Student: The target is the putative Se/S carrier protein-like domain-containing protein from Eubacteriales.

Target sequence: MKNYYILFANYTEGLLLHDLLKANGHKARISPTPRTIQGSVPCGMSLLVKEEDIEGVKACIEENKAVYHDIVETECLIKSDRNKFC

Starting binder: SSSSRKEVIALIKLFLAYIEEVEEDDEDEEEFIEDLIEMAENLAERLPPKDAKALRKAIKEFKGKKKKEVIKIAKEILKAILKEEIEALLN

The predicted pose of the binder on its target:
Amino acid sequence: MKNYYILFANYTEGLLLHDLLKANGHKARISPTPRTIQGSVPCGMSLLVKEEDIEGVKACIEENKAVYHDIVETECLIKSDRNKFC
Amino acid sequence: SSSSRKEVIALIKLFLAYIEEVEEDDEDEEEFIEDLIEMAENLAERLPPKDAKALRKAIKEFKGKKKKEVIKIAKEILKAILKEEIEALLN
Repeated sequence: MKNYYILFANYTEGLLLHDLLKANGHKARISPTPRTIQGSVPCGMSLLVKEEDIEGVKACIEENKAVYHDIVETECLIKSDRNKFC
Repeated sequence: SSSSRKEVIALIKLFLAYIEEVEEDDEDEEEFIEDLIEMAENLAERLPPKDAKALRKAIKEFKGKKKKEVIKIAKEILKAILKEEIEALLN
């Protein structure tokens, strides 16, 4: 199973995209960015999107020309309900 | 600067939204509190010194408390900081 993290260059980008996706009924959850993904990105918050939701989210982003830094695919390493790294 | 303050406001709003989203989750209480502390410490590193000091003091109050009480404390301090930052932006 794969999860997707949408990363932001700044918090204003994150807030705008979060509000856009919520307004359009897309499932994207505010999540701490895993340290293995964050790298040099200054924003420690990201949007977590499940595999079944990512195509709809990408389409919404493209249609609205929303701004983000990157979308990073991750493999879920822990199967718990509250996976900090997935 | 006005740009820097707008980013602080956006960050606080995101954190408040995060709290509201996880408030409804049926997750392990210990794991919830650990995640909230980690997010709050990350936030404090990016806040102006006065706001960071206030937030860190509130974080110390999270230990030994229940999920519901921790959420109340976190919301109260974040809303207070948000109000102060918005008023400063408008002035």

All structures and binding effects here are computed, not measured.

Is predicted binding impaired by the binder swaps E7R+L11I?

Tutor: Yes, impaired. Binder Glu7 hydrogen-bonds to target Thr12 and the backbone of Tyr11 and Thr12, while Arg7 finds no lasting partner. Ile11 meets target Tyr11 as leucine does, so the lost bonds are the likelier cause. The start remains the baseline.

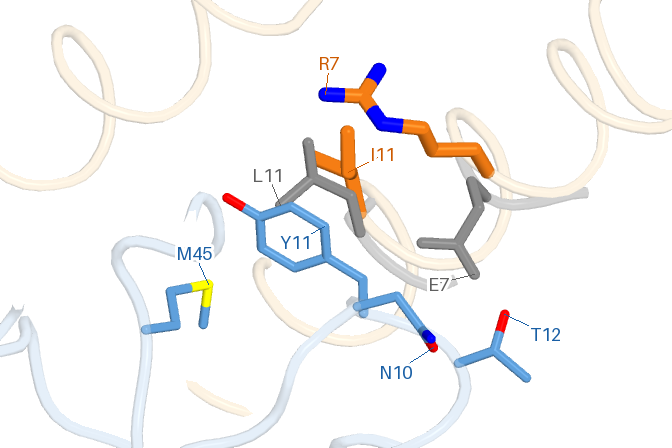
E7R+L11I near target Asn10, Tyr11, Thr12 and Met45, with old side chains gray, new ones orange and target residues blue. Only one of the repeated predictions is pictured each time, with dashes for its possible hydrogen bonds; the discussion ignores those that don't recur across predictions.

Student: Does the L14D+V22L+D35T+N42Q mutant lose predicted affinity?

Tutor: Yes, a great deal, and no reliable pose emerges. Binder Leu14, on the first helix, nestles among target Tyr11, Gly14, Leu15, Ile30 and Met45. Burying a charge there is probably costly. The other replaced residues only graze the target.

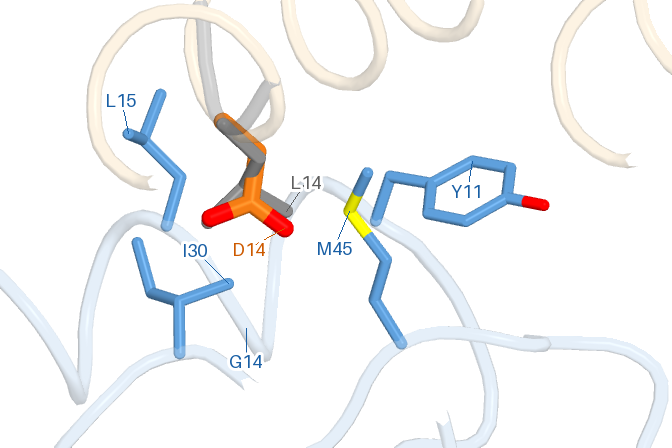
L14D laid onto the baseline pose, near target Tyr11, Leu15, Ile30 and Met45.

Student: Is E7T+A17N+E31I+E34H predicted to bind more tightly than the baseline?

Tutor: No, far less tightly. The binder shifts, its Asn17 meets target Ile30, and Ile31 drops glutamate's contacts with target Arg82 and Lys84. Thr7 touches target Tyr11 without glutamate's hydrogen bonds, a plausible source of the loss.

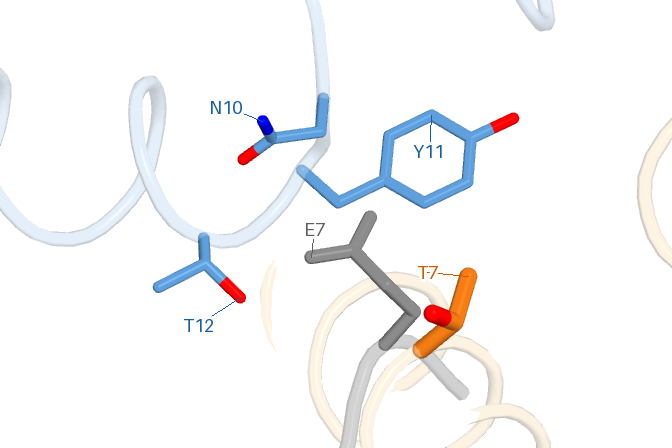
E7T near target Asn10, Tyr11 and Thr12.

Student: Does E7L+L14V+E31W+E34D impair modelled binding?

Tutor: Yes, severely. Binder Leu7 cannot hydrogen-bond through its side chain, and in a shifted pose Val14 loses target Gly14 and Ile30 while gaining Phe85. Position 7 is again suspect, though no swap is isolated.

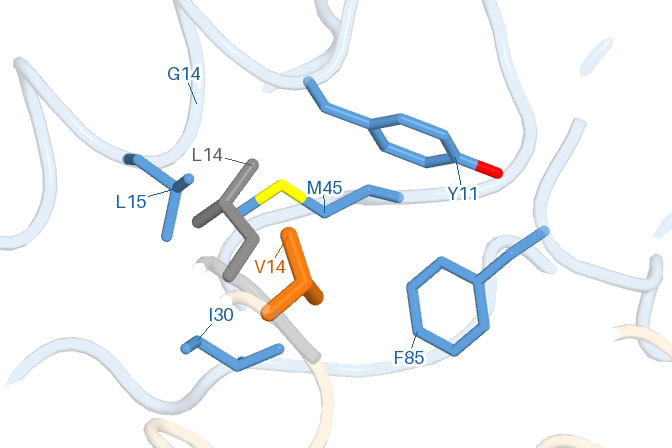
L14V near target Tyr11, Leu15, Ile30, Met45 and Phe85.

Student: Is A10R+M39Y expected to lose affinity?

Tutor: Yes, heavily. Binder Ala10 fits against target Tyr11 and Leu15, but Arg10 keeps only Tyr11. On the second helix, Tyr39 trades target Met45 for Ile30 and Ser31. Added bulk may explain why the binder shifts and its Glu7 loses the backbone bonds.

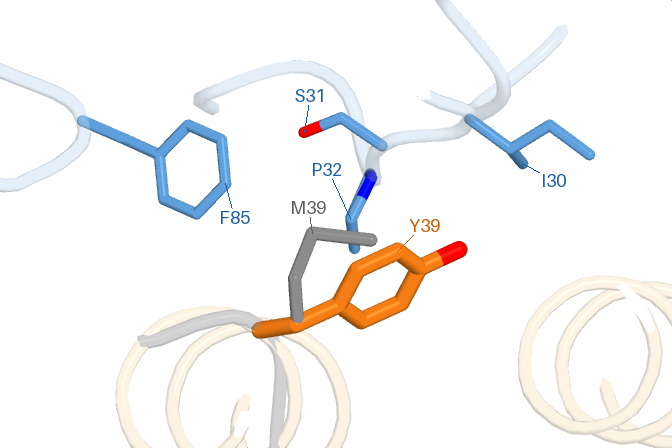
M39Y near target Ile30, Ser31 and Pro32, with the old binder laid onto the new pose.

Student: Would A10W+L11F+A17I+R46M bind more tightly?

Tutor: No, less tightly, by prediction. Binder Phe11 adds target Met45 and Ile17 meets Ile30, but Met46 lacks arginine's hydrogen bond to Tyr11. The pose shifts and binder Glu7 again loses its backbone bonds, perhaps because Trp10 crowds it.

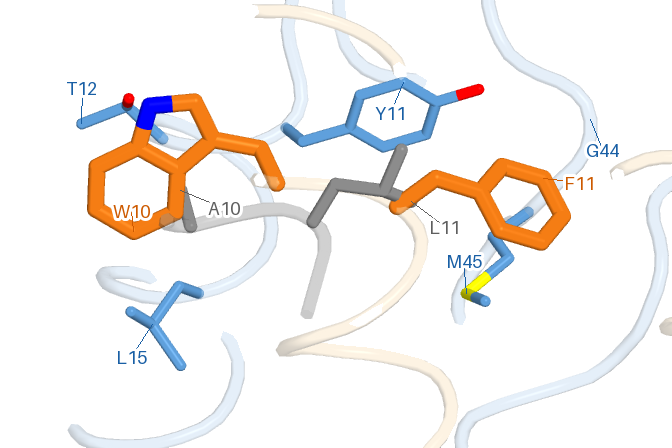
A10W+L11F near target Tyr11, Thr12, Leu15 and Met45.

Student: Is predicted binding impaired by E21Q+M39F?

Tutor: Not at all; it's enhanced, and this becomes the baseline. Binder Gln21 gives up a hydrogen bond to target His18, keeps the one to Ile30's backbone, and lies against Arg29 and Ile30. Phe39 retains methionine's partners, target Pro32 and Met45, which may suit a flat nonpolar ring. Either swap could be responsible.

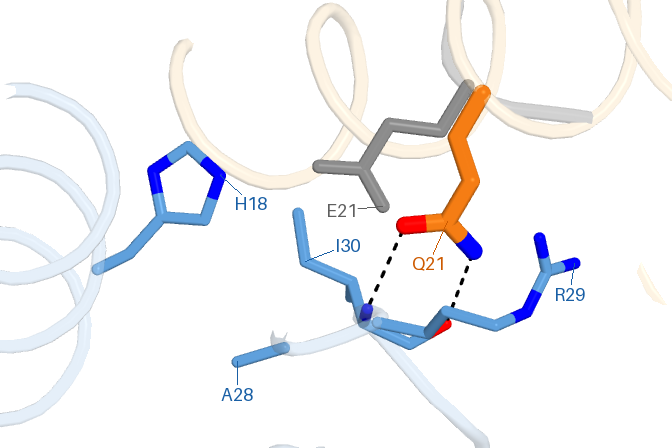
E21Q near target His18, Arg29 and Ile30.

Student: Does K6T+Q21I lose affinity in the predictions?

Tutor: Yes, drastically, leaving no trustworthy pose. Binder Lys6 merely brushes target Thr12, so suspicion falls on Ile21, which has no polar tip for the backbone of target Ile30.

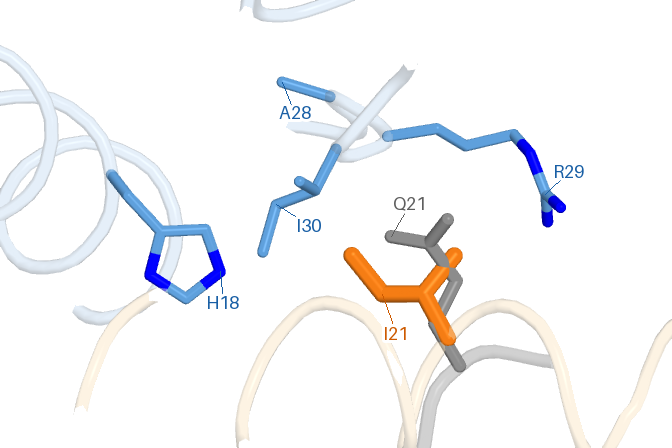
Q21I laid onto the baseline pose, near target His18, Arg29 and Ile30.

Student: Is L14F+E31L expected to bind more tightly?

Tutor: No, less tightly. Binder Phe14 reaches target Leu47 but loses His18, and Leu31 lacks glutamate's hydrogen bond to target Ser80. A salt bridge from binder Asp35 to target Arg82 also goes. The ring may fit less well than leucine.

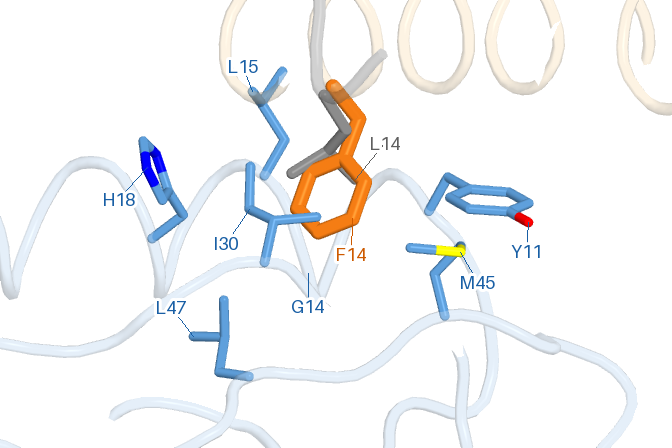
L14F near target Leu15, His18, Ile30, Met45 and Leu47.

Student: Does E7D+L11Q impair computed binding?

Tutor: No, it enhances it, giving a new baseline. Binder Asp7 keeps glutamate's hydrogen bonds to target Tyr11 and Thr12, and Gln11 stays against Tyr11 while releasing Met45. A shorter acid may pay less to be held still, but the contacts show no obvious gain.

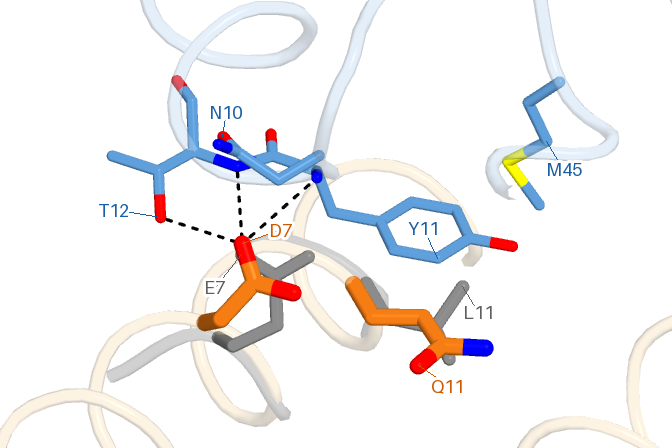
E7D+L11Q near target Asn10, Tyr11, Thr12 and Met45.

Student: Does the D7W+D25S mutant lose modelled affinity?

Tutor: Yes, a lot. Binder Trp7 touches target Tyr11 and Cys86 but forfeits aspartate's hydrogen bonds, and Ser25, in the loop, loses the salt bridge to target Arg29. The new packing apparently cannot compensate.

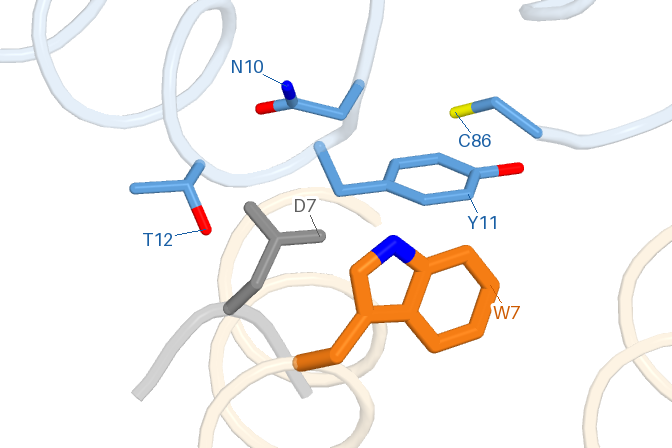
D7W near target Tyr11, Thr12 and Cys86.

Student: Should A10W+R46M bind more tightly than the baseline?

Tutor: No, the prediction is much weaker. Binder Trp10 touches the same target residues as alanine, yet Asp7 loses its bonds to the target backbone. Binder Arg46 only skims the target in this baseline, so crowding by tryptophan seems likelier.

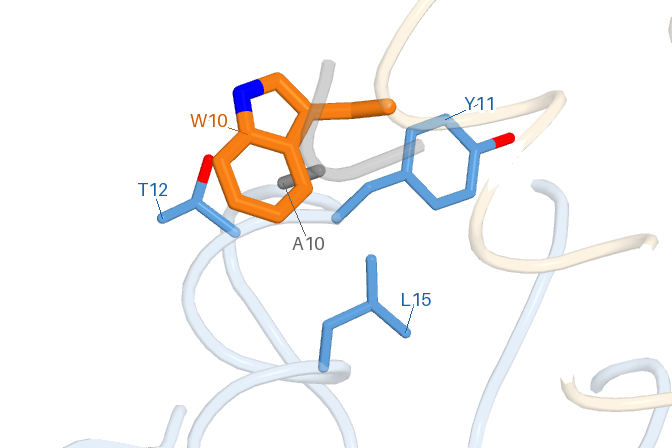
A10W near target Tyr11, Thr12 and Leu15.

Student: Is predicted binding impaired by L14I+Q21N+D35E+F39Y?

Tutor: Yes, badly, with no dependable pose. The swaps look conservative, but all alter binder residues that engage the target. Asn21 may be too short to reach target Ile30's backbone, and Tyr39 may bring a hydroxyl to a nonpolar patch.

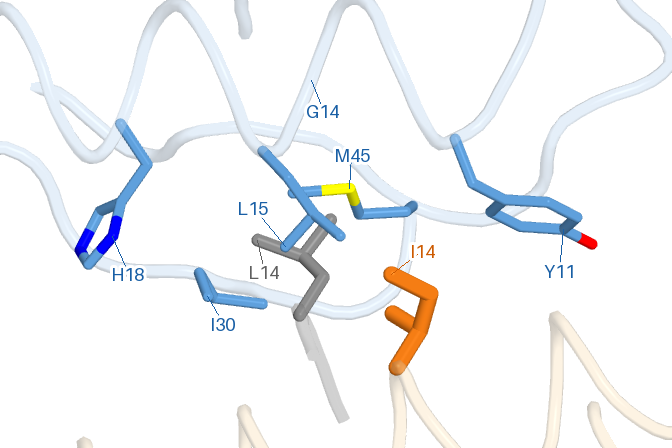
L14I near target Leu15, His18, Ile30 and Met45.

Student: Is E31A+E34D expected to lose affinity?

Tutor: No, it's about preserved, and the baseline stays. Binder Glu31 and Glu34 only graze target Arg82 and Lys84 respectively, so there is probably little to lose.

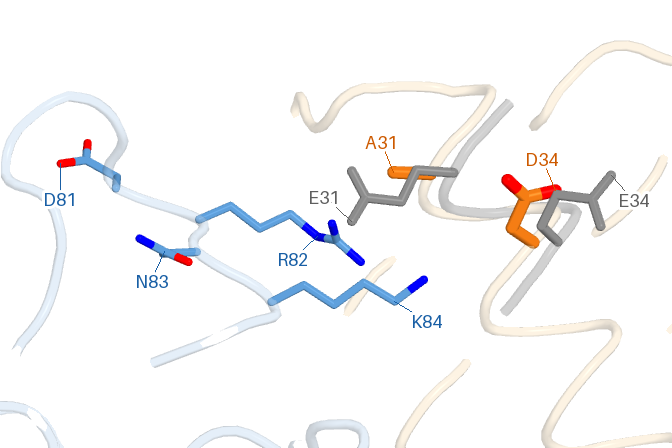
E31A+E34D near target Arg82 and Lys84.

Student: Does E31I+E38D bind more tightly in the predictions?

Tutor: No, about as tightly, so it isn't kept. Both binder glutamates sit at the rim, and neither replacement holds a target contact. This suggests E31I mattered little in the earlier mutant containing it.

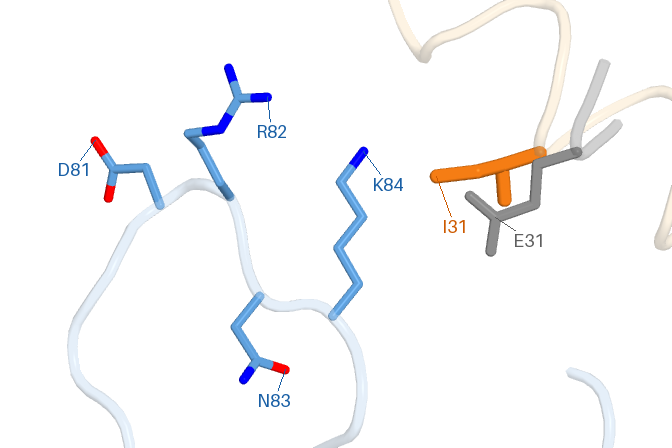
E31I near target Asp81, Arg82 and Lys84.

Student: Does Q21V+D35W impair modelled binding?

Tutor: Yes, greatly, and the binder docks differently. Its Val21 loses the bond to target Ile30's backbone. Trp35 takes up that backbone instead, abandoning aspartate's salt bridge to target Lys84, and seems a poor substitute.

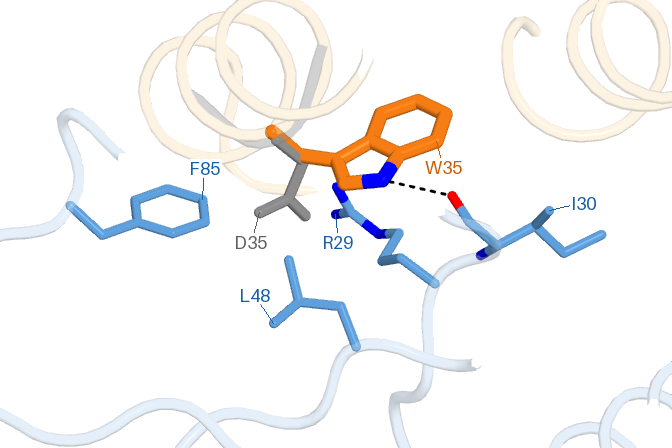
D35W near target Arg29, Ile30 and Phe85, with the old binder laid onto the new pose.

Student: Does Y18F+D26N+E31S+K65M lose predicted affinity?

Tutor: No, it gains affinity and becomes the baseline. Binder Phe18 rests on target Ile30 as tyrosine does, Ser31 stays peripheral, and Asn26 and Met65 hold no target contacts. Binder Gln11 gains a hydrogen bond to target Tyr11 as Asn42 loses one, and Glu20 pairs with target Lys22. No single swap can be credited.

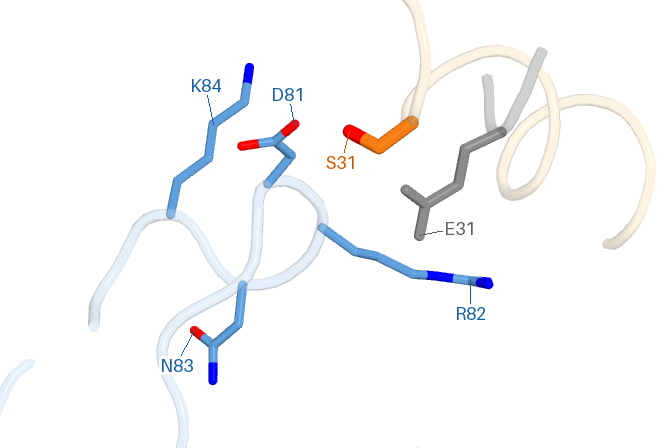
E31S near target Asp81, Arg82 and Lys84.

Student: Is A10G+Q11T+D35L+E38L predicted to bind more tightly?

Tutor: No, far less tightly. Binder Gly10 loses alanine's snug fit, and both Thr11 and Asp7 lack the baseline's hydrogen bonds to target Tyr11. Leu35 and Leu38 remove salt bridges to target Arg82 and Arg35. These losses probably add up.

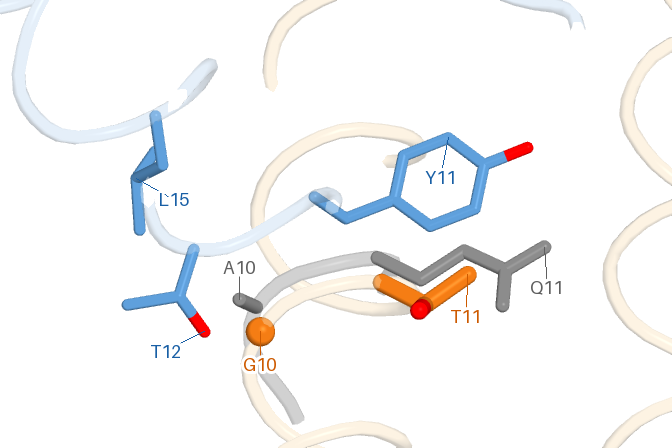
A10G+Q11T near target Tyr11, Thr12 and Leu15.

Student: Is computed binding impaired by K13L+L14V?

Tutor: No, it's roughly preserved, and the baseline stands. Binder Leu13 meets target Leu15 as lysine does. Val14 keeps target Leu15, Ile30 and Met45, exchanging Gly14 and His18 for Tyr11, so a smaller nonpolar residue seems tolerable.

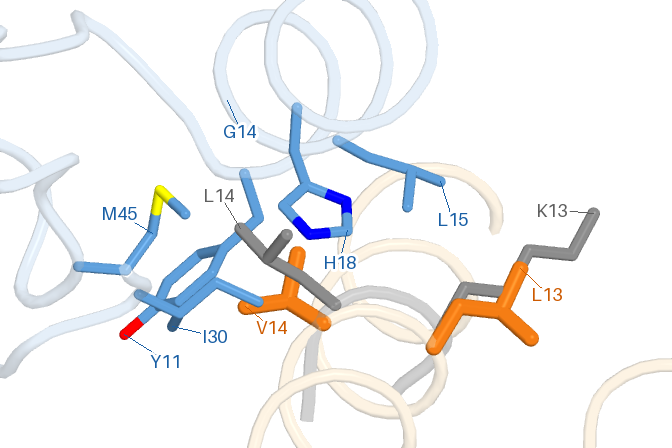
K13L+L14V near target Tyr11, Leu15, Ile30 and Met45.

Student: Which design comes out best overall?

Tutor: The one carrying E21Q+M39F, E7D+L11Q and Y18F+D26N+E31S+K65M. It is predicted to bind far better than the start, with a confidently modelled interface.

Final binder: SSSSRKDVIAQIKLFLAFIEQVEEDNEDEESFIEDLIEFAENLAERLPPKDAKALRKAIKEFKGMKKKEVIKIAKEILKAILKEEIEALLN

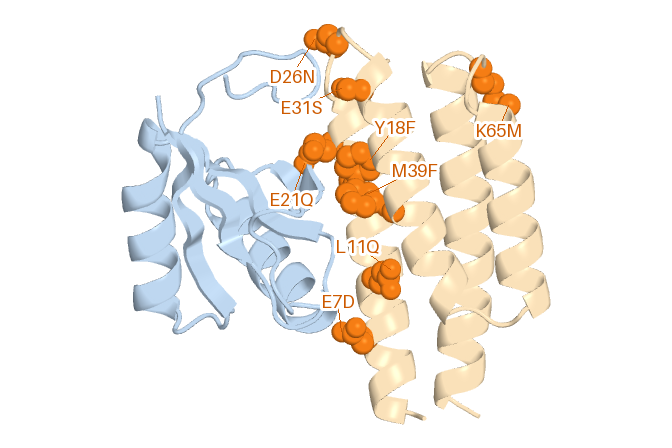
The final complex, with the target pale blue, the binder pale orange and side chains that differ from the start as orange spheres.

Student: What does this target want from a binder?

Tutor: The predictions favor two polar anchors on the first helix: an acid at binder position 7 for target Tyr11 and Thr12, and glutamine, or the original glutamate, at 21 for target Ile30's backbone. Between them they favor alanine at 10, glutamine at 11 against target Tyr11, and leucine or valine at 14. Binder Phe18 and Phe39 extend the nonpolar cover over target Ile30, Pro32 and Met45. Acids at binder 20, 25, 35 and 38 complement the target's lysines and arginines, while 31 and 34 look tolerant.

They argue against removing either anchor, putting bulk or glycine at 10, a charge at 14 or tyrosine at 39. Since every mutant combines swaps, these preferences remain inferences.